Q: What is the target?

A: It is Cmr5, a protein associated with CRISPR type III-B systems, from an Acidobacteriota bacterium. The binder is a nanobody.

Q: Here is the target sequence, possibly a single domain: MRNLAQKRARFALECVQEANRDLNETELEKFSSFAAGSPSVILQNGFGQALVFWLSKGKSRHLKVYDALGKWLKEQGFLKAFNADRRVELIEELCEMDQRKYLAAQKESLAFLEWYKRFANSNLGG

And here is the starting nanobody: QVQLVESGGGLVQAGDSLRLSCAASGRTEILATMGWFRQAPGKERERVASIVIEFKSTDYADSVKGRFTISRDNAKRTLYLQMNTLKPEDTAVYYCAAKTYEGRRYWGQGTQVTVSS

The predicted pose of the binder on its target:
């Protein structure tokens, strides 16, 4: 059975490959640059504030990172649901978490983004 | 530094198979991802297939799924593209590409594949 670190890496890679298929070359350059800084946005502004910011900016690069986190947190049991048609539900669930669960979700999101940004930076793009 | 050299291109008929090779030399241990691109006359270069070396995770353009297979022989540091059931629209110059985890990109010189009906 694969450990959590291996599962996290594989899931992050699949999310980056989805971005490679969905985004054109110009968007992929911006995505790679944005993904590289995404953990810092969480650390500097707070987890919930980072997610609200990304949702409000709404460019493809922001939404790819947002959706990858939503899918991963759902997979790991932090969220009851995640649906790209109603992205705000992620933020709503975070607002209802107790402090311990919230901090664990933040920590897991940061660990996921370390793999995600490595794969985003090394993708060949389209 | 890394150098990429493609081989195996040629003229074939529709329905034929062809295997492209890309020999990598130099400091190849720094490479994270390798892949194949192609450019047909009058068209933009497009990604055909890629492989993440450490994880052996592959990805394909929709137009080649089920017909093309990317693989890498790590011992020989050689990337392959097995192209089956070739069609005239597969006619292009095929390029090997690689990228490091630090984002540095390398290209080969390209090899011509021509598929006649």
């Amino acid at each position: 059975m694969r450990n959590l670190a291996q599962k996290r890496a594989r899931f992050a890679l699949e999310c980056v490959q989805e971005a490679n298929r969905d985004l054109n070359e110009t968007e992929l350059e911006k995505f790679s640059s944005f993904a590289a800084g995404s953990p810092s946005v969480i650390l500097q502004n707070g987890f919930g504030q980072a997610l609200v910011f990304w949702l409000s900016k709404g460019k493809s690069r922001h939404l790819k990172v947002y959706d990858a986190l939503g899918k991963w947190l759902k997979e790991q049991g932090f969220l009851k649901a995640f649906n790209a048609d109603r992205r705000v539900e992620l933020i709503e669930e975070l607002c209802e978490m107790d402090q311990r669960k919230y901090l664990a979700a933040q920590k897991e999101s940061l660990a996921f983004l370390e793999w995600y940004k490595r794969f985003a930076n090394s993708n060949l793009g389209g | 530094q890394v150098q990429l050299v493609e081989s195996g291109g040629g003229l074939v008929q529709a329905g034929d198979s062809l295997r492209l090779s890309c020999a990598a030399s130099g400091r190849t241990e720094i490479l994270a991802t390798m892949g194949w691109f192609r450019q047909a006359p009058g068209k933009e270069r497009e990604r055909v297939a890629s492989i993440v070396i450490e994880f052996k995770s592959t990805d394909y353009a929709d137009s080649v799924k089920g017909r093309f297979t990317i693989s890498r022989d790590n011992a020989k540091r050689t990337l392959y593209l097995q192209m089956n059931t070739l069609k005239p629209e597969d006619t292009a110059v095929y390029y090997c590409a690689a990228k490091t985890y630090e984002g540095r990109r390398y290209w080969g010189q390209g090899t011509q594949v021509t598929v006649s009906s």

Where does it sit?

A: Against a helical surface including target L13, Q17, R118, F119 and S122, and the adjoining tail around L124. Numbering is sequential along each chain, without an antibody scheme. All structures and outcomes here are model predictions, plausible but not verified by measurement.

Q: The first design is D59→H + Y101→S. Binder D59, in CDR2, forms a salt bridge with target R21. Y101, in CDR3, lies against R118 and S122, its backbone hydrogen-bonding to N121. What happens?

A: Predicted affinity is far lower, with no reliable placement on the target. Losing a charge pair and a broad ring could both matter. The start remains the running best.

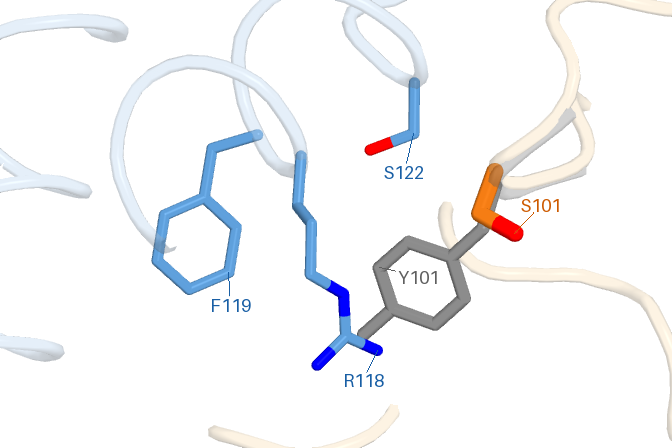
Y101→S overlaid on the earlier pose near target R118, F119 and S122, with the old side chain gray, the new one orange and target residues blue. Each close-up shows one of several predicted models, with close polar atoms joined by dashes; the text follows the consensus of the predictions, so the two can differ.

Q: What about T33→Y + A97→T? T33, in CDR1, hydrogen-bonds to the target's S122 backbone and touches L124, which CDR3's A97 grazes.

A: Predicted affinity decreases sharply, and the binding mode is uncertain. Both replacements are larger, so they may crowd L124.

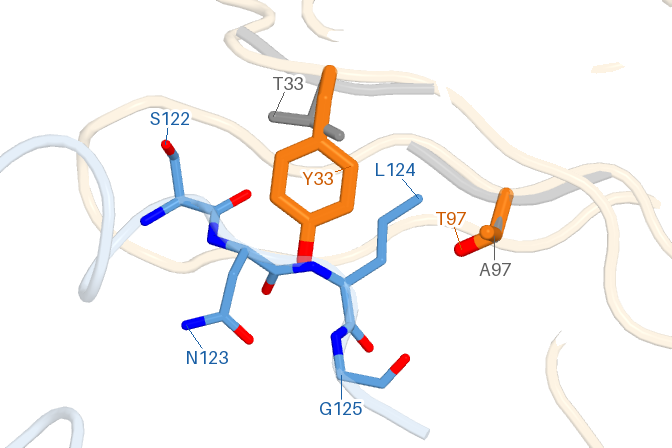
T33→Y + A97→T overlaid on the earlier pose beside target S122 to G125.

Q: And S50→N + R105→Y? S50, in CDR2, brushes target L124. R105, in CDR3, contacts that leucine and hydrogen-bonds to its backbone.

A: This gives much lower predicted affinity and no dependable complex. A rigid tyrosine may be unable to replace arginine's flexible reach to the tail, though N50 could also interfere.

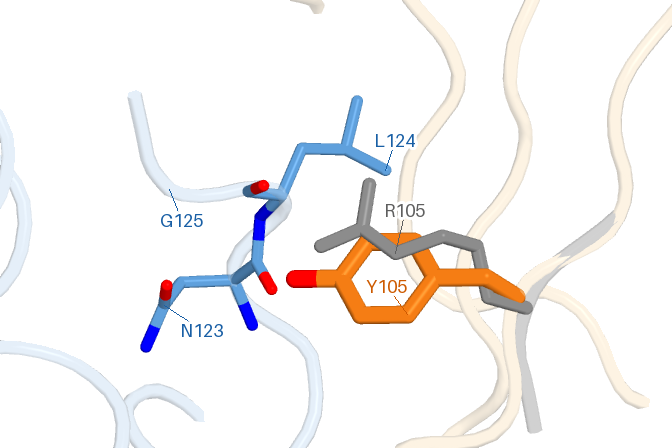
R105→Y overlaid on the earlier pose near target N123, L124 and G125.

Q: Next is S57→H + K99→H. CDR2's S57 touches target L13 and hydrogen-bonds to Q17. CDR3's K99 lies along S122 and L124 and bonds to the N123 backbone.

A: Predicted affinity is far lower, and the nanobody's position is unresolved. Histidine is shorter than lysine and mostly uncharged, so it may miss the backbone bond. H57's share is unknown.

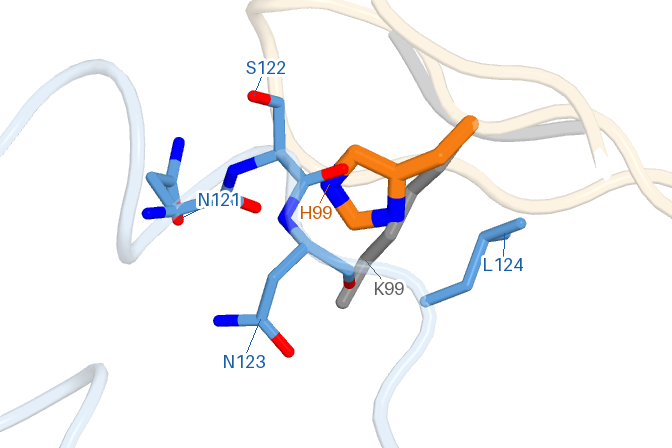
K99→H overlaid on the earlier pose beside target N121 to L124.

Q: How does S50→G + G103→R fare? Binder S50 skims target L124, and G103, in CDR3, skims N121.

A: There is a large decrease in predicted affinity, with no trustworthy arrangement. Such faint contacts explain little, though arginine might crowd the helix or restrict the loop.

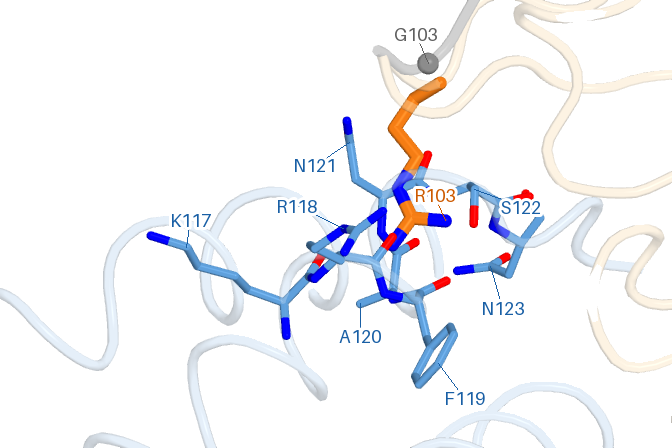
G103→R overlaid on the earlier pose near target K117 to N123.

Q: What of K99→I + Y101→D? Binder K99 bonds to the target's N123 backbone, while Y101 covers R118 and S122.

A: Predicted affinity decreases steeply, and no convincing complex emerges. Isoleucine's side chain cannot donate a hydrogen bond and aspartate offers little packing surface, so either could contribute.

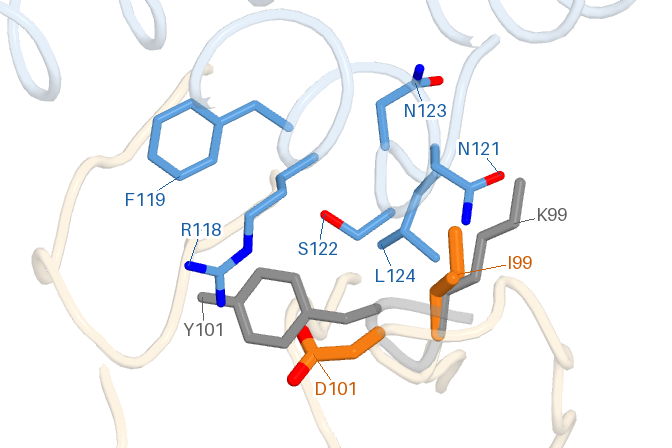
K99→I + Y101→D overlaid on the earlier pose near target R118, F119 and N121 to L124.

Q: Now V52→W + S57→Y, both in CDR2. Each old residue touches target L13, and S57 also bonds to Q17.

A: Predicted affinity is higher, making this the running best. W52 reaches L13, F119 and N123. Y57 gives up the hydrogen bond but lies against R10, L13, E14 and Q17. The rings probably bury more of the helical surface, though their contributions are not separated.

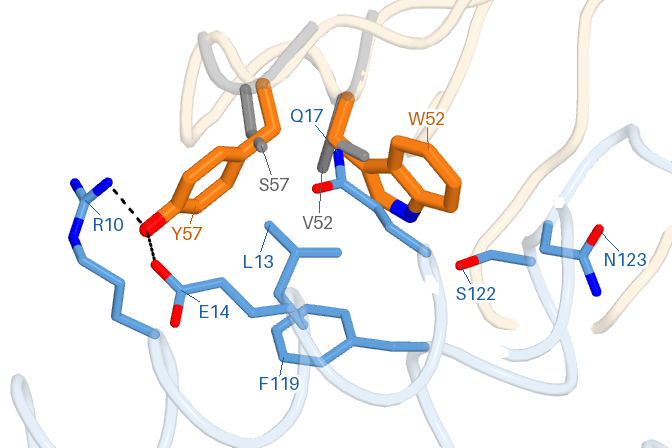
V52→W + S57→Y with target R10, L13, E14, Q17, F119, S122 and N123.

Q: On that design, what does T100→N + Y101→D do? CDR3's T100 grazes target N121 and S122. Y101 now rests against R118 and F119, still bonding to N121 through its backbone.

A: Predicted affinity decreases, so neither edit is kept. N100 only brushes S122. D101 retains the backbone bond but loses the ring's contacts and gains no salt bridge with R118, suggesting that covering this patch matters more than offering an opposite charge.

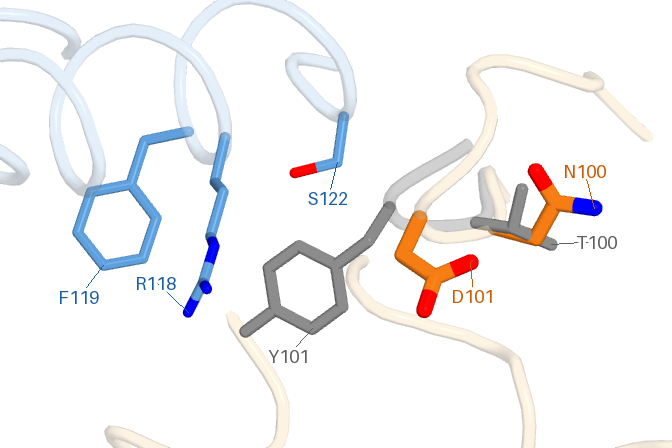
T100→N + Y101→D near target R118, F119 and S122.

Q: And F55→Y + Y57→S? CDR2's F55 touches target A9, L13 and F119, while Y57 spans R10, L13, E14 and Q17.

A: Predicted affinity increases greatly, and this becomes the running best, with W52 carried along. Y55 contacts R10, L13 and F119, and the restored S57 hydrogen-bonds to R10. Elsewhere, framework R47 gains a salt bridge with target E25 and a bond to the N20 backbone, while binder S50 settles against L124. The pair may let the whole nanobody seat more closely.

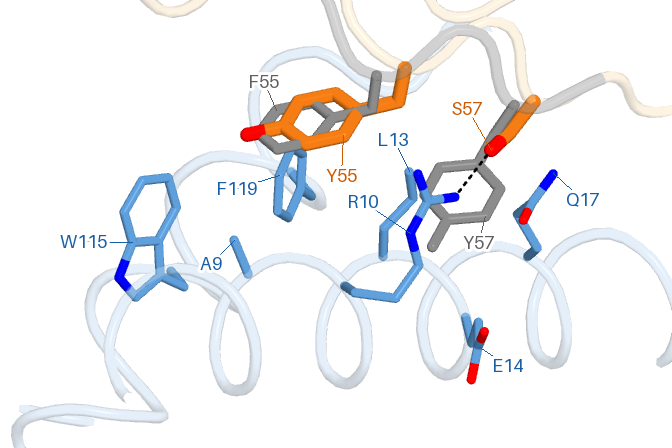
F55→Y + Y57→S with target A9, R10, L13, E14, Q17, W115 and F119.

Q: Then comes D59→W + A98→I. Binder D59 now touches target Q17 and hydrogen-bonds to N20. A98, in CDR3, brushes L124.

A: The result is far lower predicted affinity, without a credible placement. Tryptophan may fit this polar spot poorly, and isoleucine may crowd the base of CDR3.

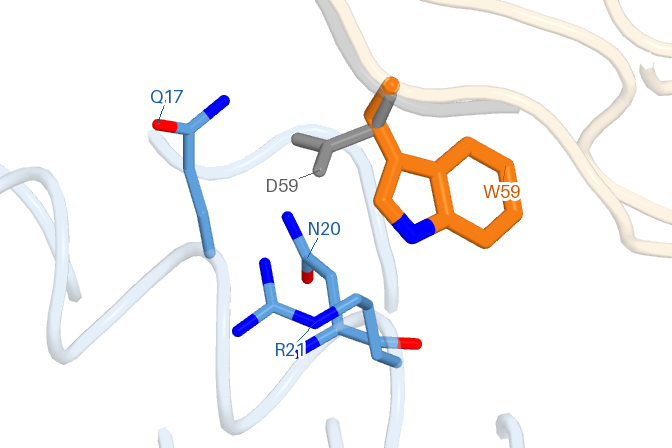
D59→W overlaid on the earlier pose near target Q17, N20 and R21.

Q: What about T33→S + Y101→R? Binder T33 bonds to the target's S122 backbone and touches L124, and Y101 covers R118 and F119.

A: Predicted affinity is lower. S33 keeps the bond but, lacking threonine's methyl group, loses L124. R101 touches R118, bringing positive charges together, which is probably unfavorable. Binder R47 also loses N20 and E25, and Y55 loses R10.

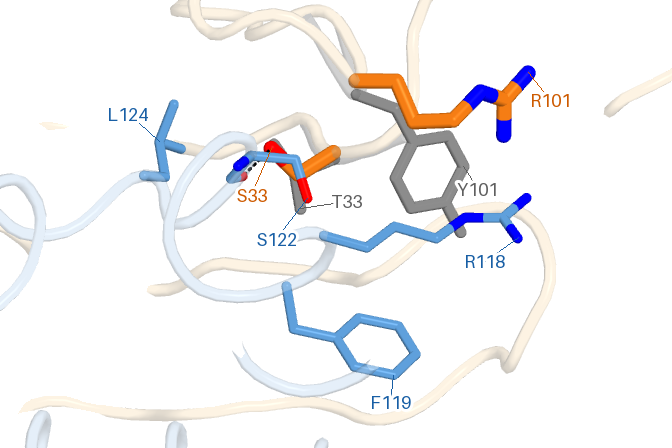
T33→S + Y101→R near target R118, F119, S122 and L124.

Q: And G35→P + S57→N? G35, in CDR1, lightly touches target L124, and S57 bonds to R10.

A: Predicted affinity decreases markedly. N57 touches L13 and bonds to Q17 instead of R10, which Y55 also loses. P35 and binder R47 now contact L124, and K99 bonds to the G125 backbone, but T33 and framework F37 lose L124. Proline may displace the leucine from its seat.

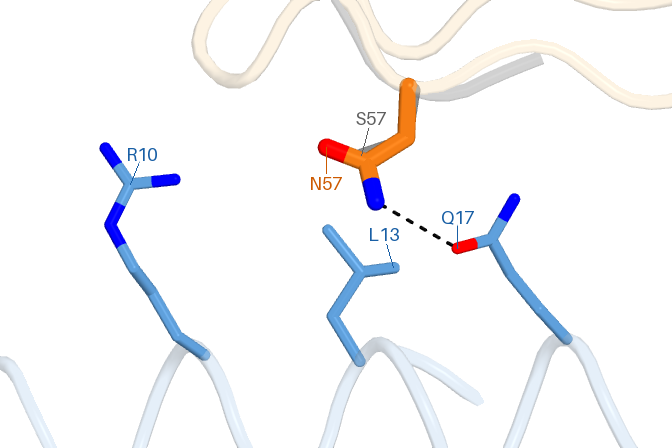
S57→N near target R10, L13 and Q17.

Q: How about T33→H + E102→H? Binder T33 holds target S122 and L124, and CDR3's E102 bonds to N121 through its backbone.

A: Predicted affinity is much lower. H33 touches N123 and moves its bond to the L124 backbone, while H102 merely grazes N121. Despite some new contacts, binder S50 loses L124, R47 loses N20 and E25, and framework E44 approaches the like-charged target E25. The bulkier residue at 33 may shift the fit.

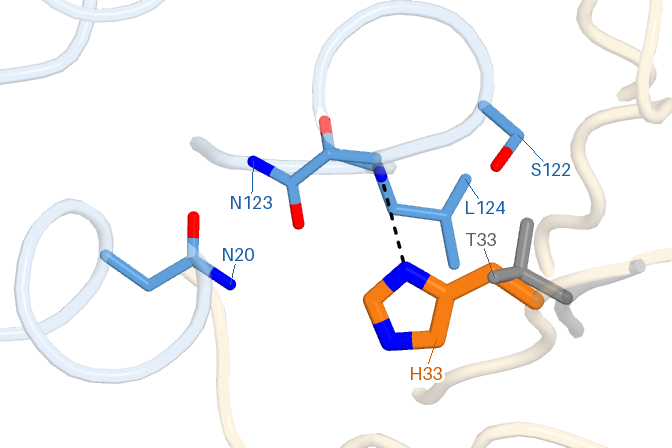
T33→H near target N20, S122, N123 and L124.

Q: Next, D59→S + K99→I. Binder D59 contacts target Q17 and N20. K99 lies along S122 and L124, now bonding to the backbone of both N121 and N123.

A: A large decrease in predicted affinity follows, and the complex is poorly defined. Lysine's amine probably suits the carbonyls exposed at the helix end, which isoleucine cannot satisfy. Serine may also fall short of N20.

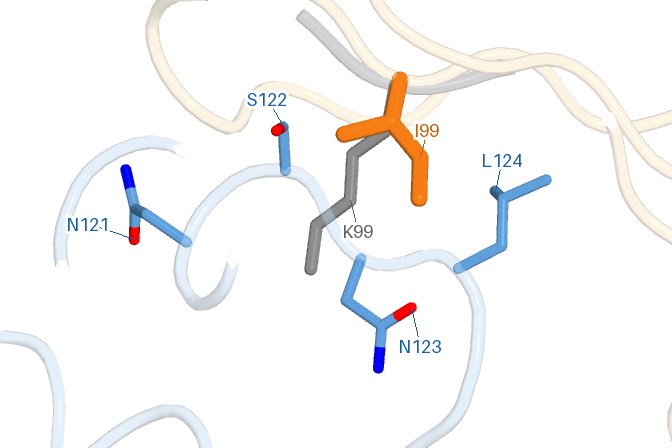
K99→I overlaid on the earlier pose beside target N121 to L124.

Q: What happens with W52→F + Y55→F? Binder W52 contacts target L13, F119, S122 and N123, and Y55 contacts R10, L13 and F119.

A: Predicted affinity is far lower. Both rings keep their partners, F52 adds Q17, and F55 adds A9 and a backbone bond to R10. The local contacts therefore don't explain the loss. Binder S57 switches from R10 to Q17, and R47 loses N20 and E25, which suggests a less favorable overall seating.

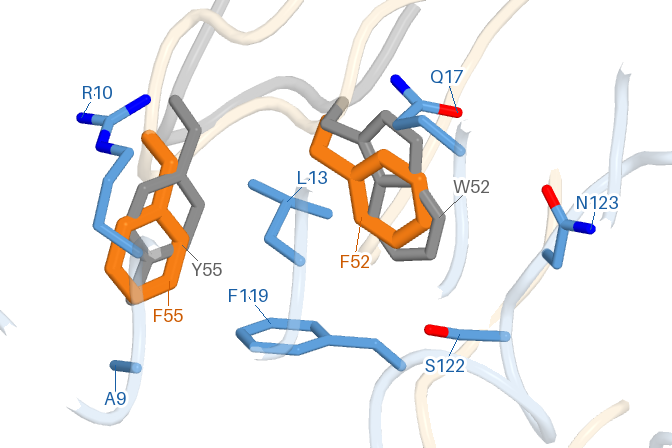
W52→F + Y55→F with target A9, R10, L13, Q17, F119, S122 and N123.

Q: And W52→V + Y101→F? Binder W52 bridges target L13 and the F119 region, while Y101 lies against R118 and F119.

A: Predicted affinity decreases sharply, leaving no reliable binding mode. Valine probably covers too little of the patch, but the starting design has a defined pose with V52, so losing Y101's hydroxyl may matter too.

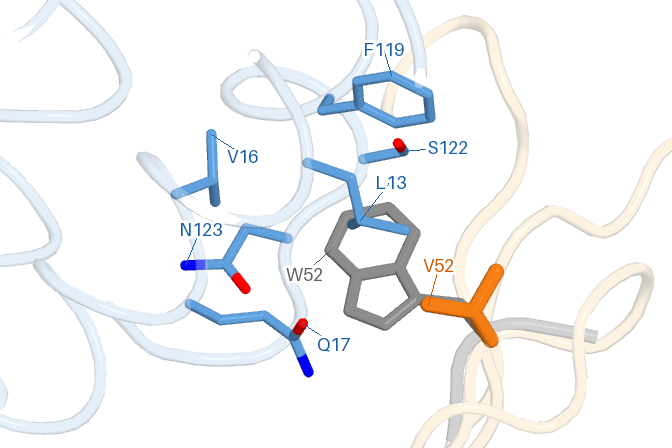
W52→V overlaid on the earlier pose near target L13, V16, Q17, F119, S122 and N123.

Q: Which design is best overall?

A: The ninth, which differs from the start by V52→W + F55→Y. Its modelled interface is confident and its predicted affinity is far higher than the start's. Its sequence is: QVQLVESGGGLVQAGDSLRLSCAASGRTEILATMGWFRQAPGKERERVASIWIEYKSTDYADSVKGRFTISRDNAKRTLYLQMNTLKPEDTAVYYCAAKTYEGRRYWGQGTQVTVSS

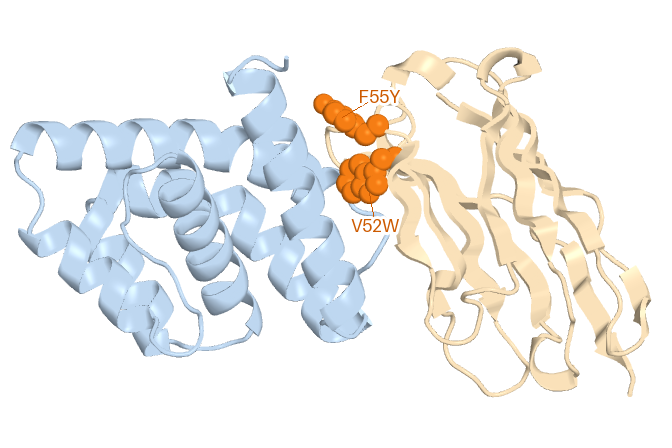
The final complex, with the target pale blue, the binder pale orange and side chains that differ from the start as orange spheres.

Q: What does this target want from a binder?

A: Every design pairs its edits, so individual preferences are inferred. The predictions favor aromatic cover over target L13 and F119, from binder W52 and Y55, with Y101 against R118 and F119. They favor a small serine at 57 bonding to R10, aspartate at 59 beside Q17 and N20, and arginine at 47 pairing with E25.

At the tail, they favor a snug seat for target L124 among binder T33, F37, S50, K99 and R105. Threonine at 33 and the long, positive side chains at 99 and 105 also supply hydrogen bonds to the target's backbone.

They disfavor extra bulk or proline around L124, replacing K99 with a side chain that cannot make its bonds, a charge of either sign at 101, and shrinking W52 while stripping the hydroxyl from Y55 or Y101.